Recognition of THEM4 by a helical minibinder

The site on this bacterial acyl-coenzyme A thioesterase, THEM4, poses a problem of mixed chemistry. Nonpolar side chains on its strands and loops lie among lysines and arginines, whose stems can be covered but whose charged tips need water or a polar partner. An 81-residue minibinder has to accommodate both kinds of surface.

Target sequence: MSQQRFKLKVEDDDFCFVCGDKNESGIHADFTVNDDNTATTKLVIPSRFQGWKGIVHGGIISTLLDEVSIYACRKITLKGVTAEMNVKFKKSVPTGKEITLQSKVIEIKRKLIFVHADLLIDGEVYATAETKVFNLE

Starting binder: SKNYSEEEKEELIDNLMDYGPAIIMSEDKDEVIEEMIEYAKEYGLLEDLKEVLELVANALEGAGAEIYEKSLDIVEEILNN

At the start, the binder's first helix reaches from the target's basic R110 and K111 across to its nonpolar L8, A83 and F134. The second helix meets the target's N-terminal segment around R5 and F6, and the third lies against target strand residues K109, L112 and F114.

Every structure and outcome here is computed, with a modelled interface's score standing in for experiment. Each candidate is made from, and compared with, the current lead, the best design up to that point.

Candidate 1. The swaps A22→L and E35→F are made together. In the starting binder, A22 of helix 1 rests on target F6, while E35 of helix 2 contacts target Q4, R5 and F6, holding R5 by a salt bridge and a hydrogen bond to its backbone. The pair is predicted to weaken binding greatly. No reliable pose emerges. Lost charge pairing or crowding near target F6 could be responsible, but the swaps cannot be judged separately.

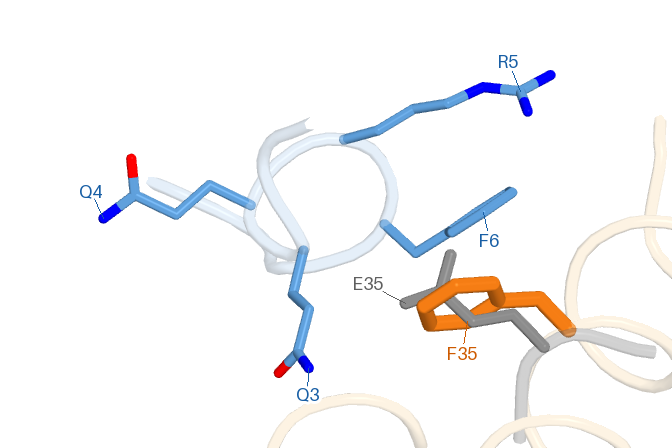
The E35→F swap, with the old side chain in gray, the new one in orange, and target Q3, Q4, R5 and F6 in blue. These views use one predicted model apiece and draw its polar contacts as dashes; the text goes by what most predictions agree on, which may be fewer bonds.

Candidate 2. M17→W enlarges a helix 1 residue that lies against target R110 and K111. The candidate underperforms in silico. The indole keeps both neighbors and adds target L112, but binder E10 and I13 lose their hold on target R110. Fitting the ring may therefore cost interactions farther along the helix.

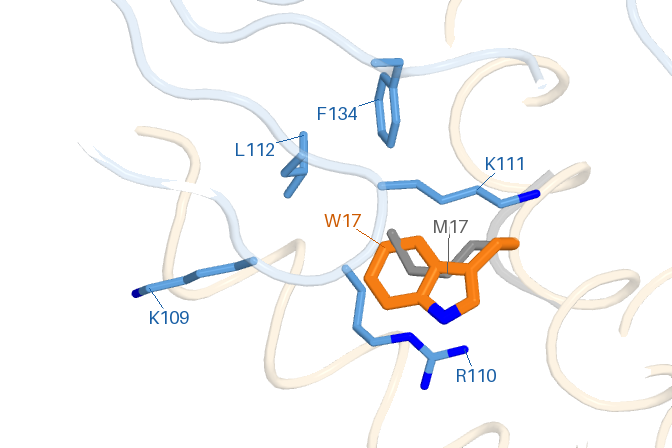
M17→W among target K109, R110, K111, L112 and F134.

Candidate 3. Y19→T replaces a helix 1 ring that contacts target Q4. This is expected to reduce affinity. Threonine touches target F6 instead, while binder N15 loses its backbone hydrogen bond to target Q4 and binder A22 parts from target F6. The smaller residue seems to let the target's N-terminal segment settle less favorably.

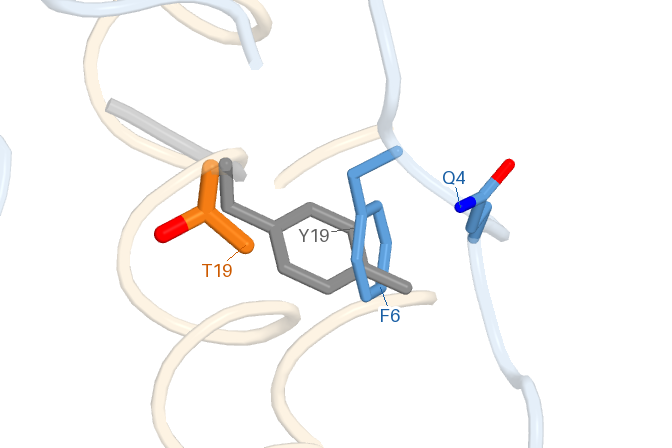
Y19→T beside target Q4 and F6.

Candidate 4. M17→W is combined with M25→F, both in helix 1. The first methionine touches target R110 and K111, and the second touches target L8. The combination outperforms the starting design in silico and becomes the current lead. Binder W17 meets target R110, K111, L112 and F134, while binder F25 spans target L8 and V81. Since the tryptophan alone scores below the start, phenylalanine makes the difference, probably by covering more nonpolar surface. Both swaps are carried forward, although whether W17 helps alongside F25 is untested.

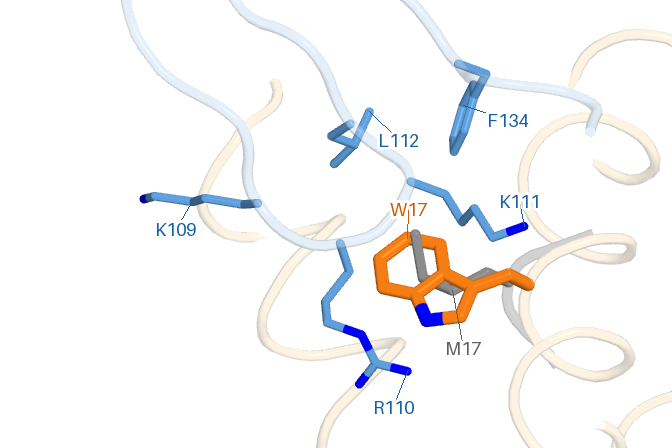
M17→W with the target's K109 to L112 stretch and F134.

Candidate 5. V56→R changes a helix 3 valine seated against target L112 and F134. The result is far inferior by the score. The binder adopts a different pose, in which the arginine finds no consistent partner. A long, charged side chain is probably a poor match for the leucine and phenylalanine surface that valine covers.

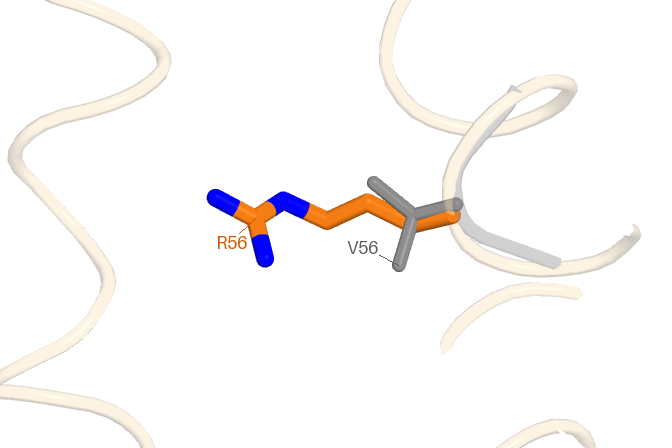
V56→R with the two binders superimposed and no target residue near enough to draw.

Candidate 6. L55→F alters the neighboring helix 3 position, where leucine contacts target K109 and L112. A large drop in affinity is expected. The ring retains both contacts and reaches target F114, yet binder W17 and V56 lose target L112, and binder I24 loses target A83. One plausible reading is that the rigid ring props apart surfaces that otherwise fit together.

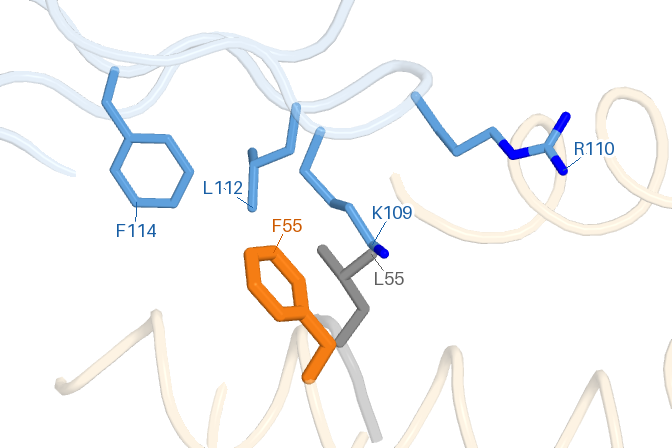
L55→F near target K109, R110, L112 and F114.

Candidate 7. L55→W is paired with E61→H. Binder L55 lies on target K109 and L112, while E61, in the loop after helix 3, makes a backbone hydrogen bond to target E84 despite their like charges. This candidate underperforms severely in silico, and the model cannot place it with confidence. Excess bulk at position 55 would agree with candidate 6, though the histidine may also contribute.

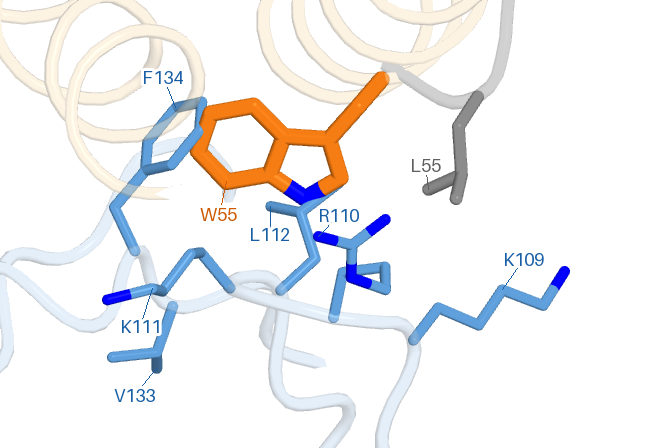
L55→W, overlaid on the earlier design's pose, with target K109 to L112, V133 and F134.

Candidate 8. E35→L and E61→Y replace two binder acids. In the current lead, E35 touches target R5 and F6 and pairs with the arginine's charge, while E61 has its backbone hydrogen bond to target E84. Binding is predicted to weaken sharply, and no dependable arrangement is found. Removing an acid near target E84 might ease repulsion, but any such benefit is outweighed, perhaps by the lost salt bridge or the tyrosine's bulk.

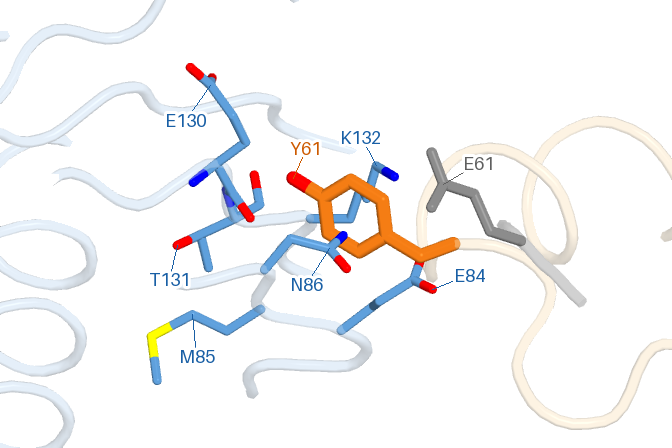
E61→Y, overlaid on the earlier design's pose, with target E84 to N86 and E130 to K132.

Candidate 9. F25→Q puts an amide in place of the helix 1 ring that bridges target L8 and V81. The swap is expected to reduce affinity. Glutamine still reaches target L8 but no longer V81, supporting the inference from candidate 4 that this patch suits a broad, nonpolar side chain.

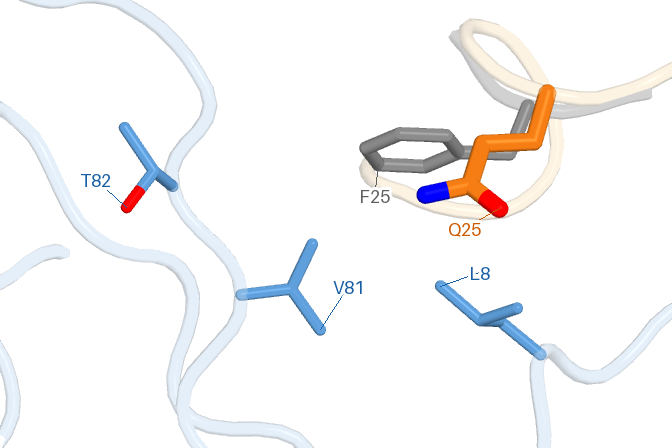
F25→Q facing target L8, V81 and T82.

Candidate 10. E42→I removes a charge from helix 2, at a position that only grazes target M1. The score is essentially unchanged, and the current lead is kept. Isoleucine makes no lasting contact with the target, so the position is probably too peripheral for this change to matter.

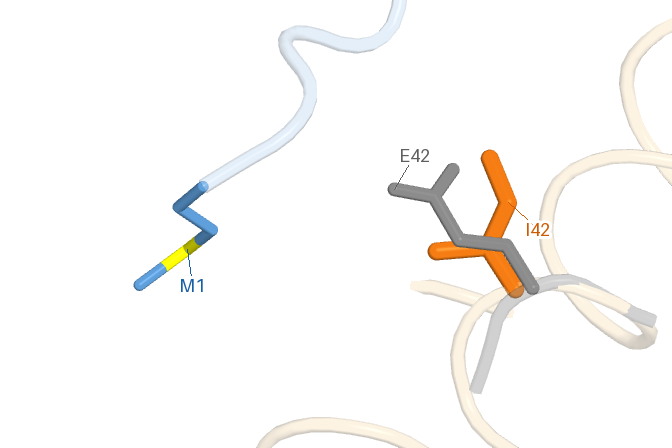
E42→I shown with target M1.

Candidate 11. Y43→I changes the next residue of helix 2, a tyrosine resting on target M1. The candidate is superior by the score and takes over as the current lead. Isoleucine touches the same methionine, so the contacts do not explain the gain. A compact aliphatic group may simply sit more easily here.

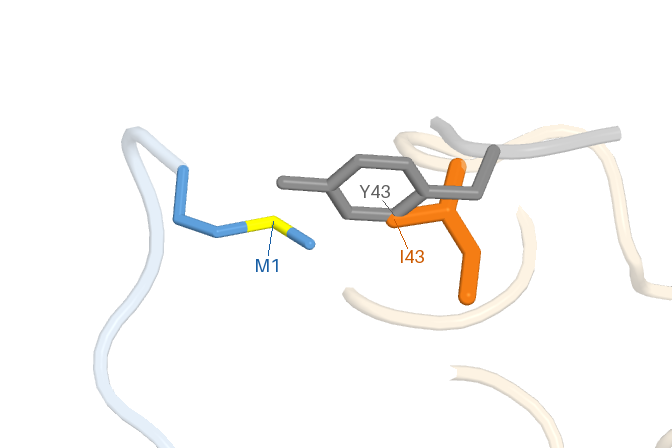
Y43→I next to target M1.

Candidate 12. Y19→V returns to the helix 1 tyrosine, which now only brushes target Q4 and F6. The swap is predicted to weaken binding substantially. Valine has no persistent target contact, and the salt bridge from binder D14 to target K111 disappears, as do the contacts of binder W17 with target L112 and binder V32 with target F6. Valine and threonine are both small and β-branched, so either may unsettle the helix or remove support that the ring provides.

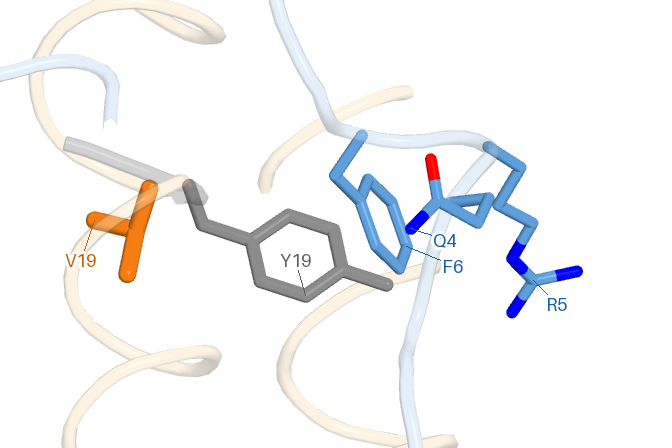
Y19→V with target Q4, R5 and F6.

Candidate 13. W17→E and P21→Y alter successive turns of helix 1. The tryptophan contacts target R110, K111, L112 and F134, and the proline nestles among target L8, F134 and L136. The pair is markedly inferior by the score, and its placement is uncertain. Glutamate could complement the basic loop but gives up nonpolar surface, while tyrosine may overfill the proline's niche. Either or both could account for the loss.

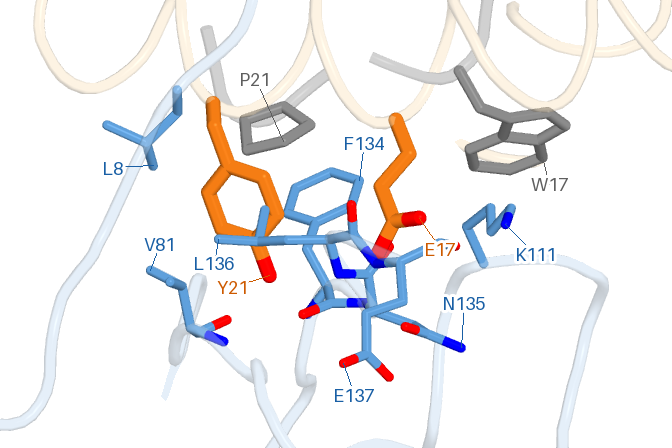
W17→E and P21→Y, overlaid on the earlier design's pose, with target residues including L8, V81, K111, F134 and L136.

Candidate 14. A22→Q lengthens the helix 1 alanine that abuts target F6. This is expected to reduce affinity considerably. Glutamine touches target F6 and K7, but binder E42 loses a hydrogen bond to target S2 and binder I43 leaves target M1. The longer side chain may displace the N-terminal segment, which would also fit the leucine in candidate 1.

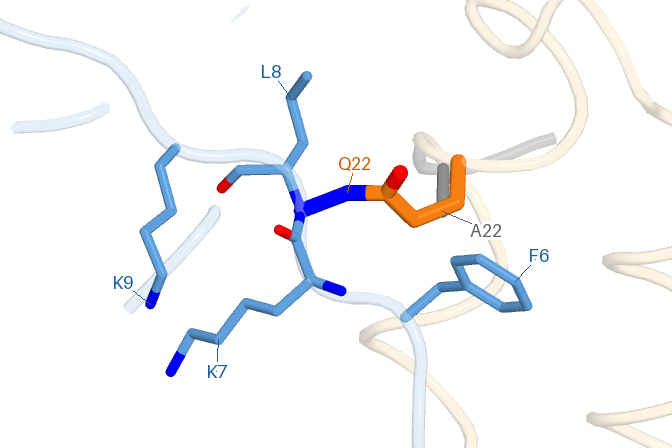
A22→Q alongside target F6, K7, L8 and K9.

Candidate 15. I24→M exchanges one nonpolar residue for another where helix 1 meets target A83 and F134. The swap is predicted to strengthen binding and joins the current lead. Methionine keeps the same partners. Elsewhere, binder N15 gains a backbone hydrogen bond to target R5, while some packing lapses, including that of binder W17 on target F134. The unbranched, flexible chain may adapt better to the strand surface, though the contacts leave the cause open.

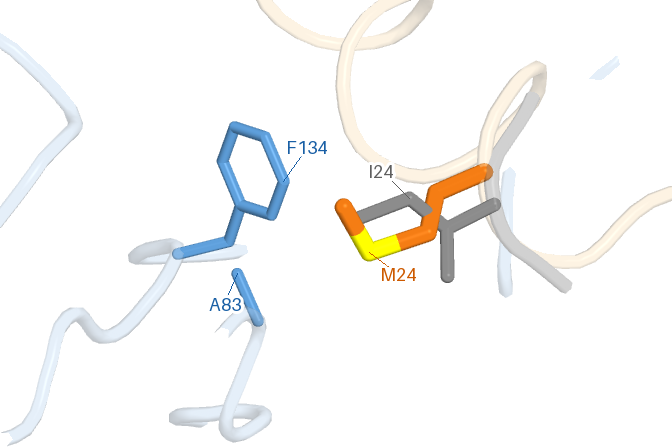
I24→M against target A83 and F134.

Candidate 16. I13→S shortens a helix 1 residue that leans on target R110. In silico, the candidate underperforms. Serine scarcely reaches the arginine, and binder E10 loses its backbone hydrogen bond to that same residue. Isoleucine probably offers the arginine's stem a nonpolar support that a small hydroxyl side chain cannot.

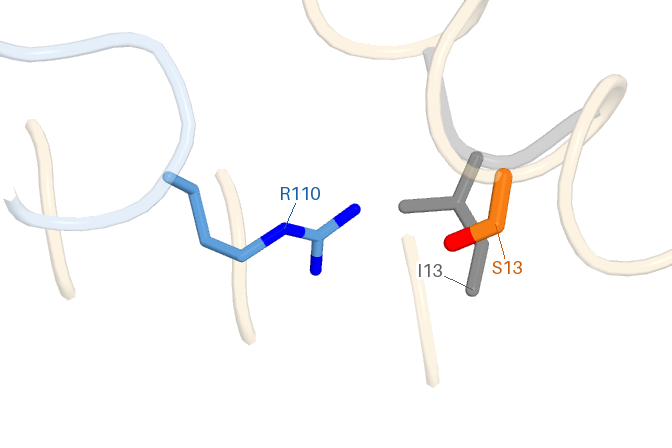
I13→S beside target R110.

Candidate 17. E31→W places an indole in helix 2, where glutamate contacts target F6. The predicted weakening of binding is large, and no trustworthy pose results. Although two aromatic rings can pair well, tryptophan may be too big for this spot, or the acid may be useful near the target's basic residues.

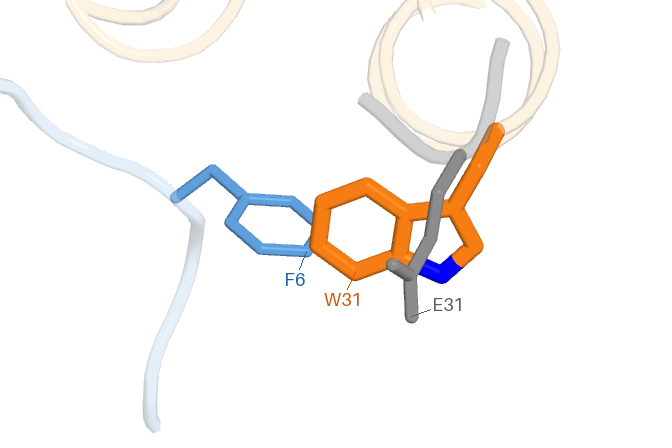
E31→W, overlaid on the earlier design's pose, with target F6.

Candidate 18. Y39→H substitutes a smaller ring for the helix 2 tyrosine lying against target R5. It is inferior by the score. Histidine contacts target S2 instead. Binder E35 gains a salt bridge to target R5, but binder D14 loses its own to target K111, and backbone hydrogen bonds to target R5 and R110 disappear. Tyrosine's broader face may hold target R5 in a position that suits the rest of the interface.

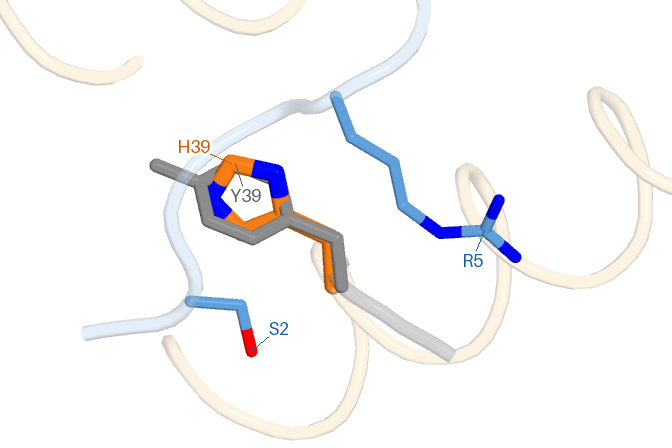
Y39→H with target S2 and R5.

The best design overall is candidate 15, which carries M17→W, I24→M, M25→F and Y43→I. It far outperforms the starting binder in silico, and its interface is predicted with confidence.

Final binder: SKNYSEEEKEELIDNLWDYGPAIMFSEDKDEVIEEMIEYAKEIGLLEDLKEVLELVANALEGAGAEIYEKSLDIVEEILNN

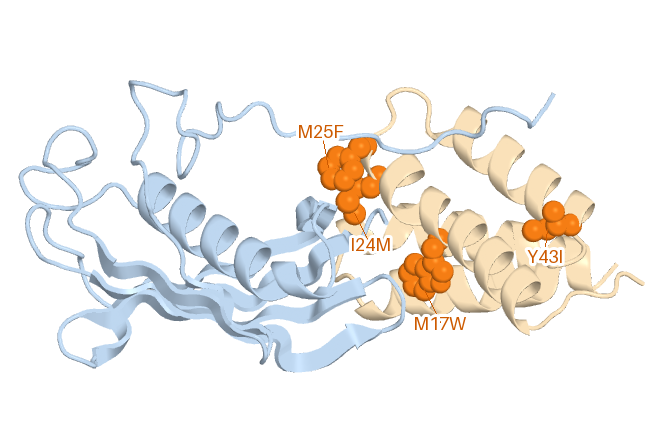
The whole final complex, with the target in pale blue, the binder in pale orange, and side chains that differ from the start as orange spheres.

The predictions favor a binder whose first helix lays a closely fitted nonpolar face on the target. Binder P21 sits among target L8, F134 and L136, a flexible M24 covers target A83 and F134, and an aromatic F25 joins target L8 to V81. At the target's R110 and K111 loop, binder I13 and W17 supply packing while D14 supplies the opposite charge, although tryptophan shows no benefit on its own. Along the target's N-terminal segment, the preferred binder keeps a small residue at 22, tyrosines at 19 and 39, isoleucine at 43, and glutamates at 31 and 35. Helix 3 does best with its modest aliphatic residues at 55 and 56. The cases for binder P21, E35 and E61 rest only on paired swaps.

The predictions disfavor polar replacements at binder positions 13, 25 and 56, added bulk at 22, 31 and 55, and small β-branched residues at 19. They also caution against counting a new contact as a gain, since a larger side chain can reach one more target residue while loosening the fit elsewhere.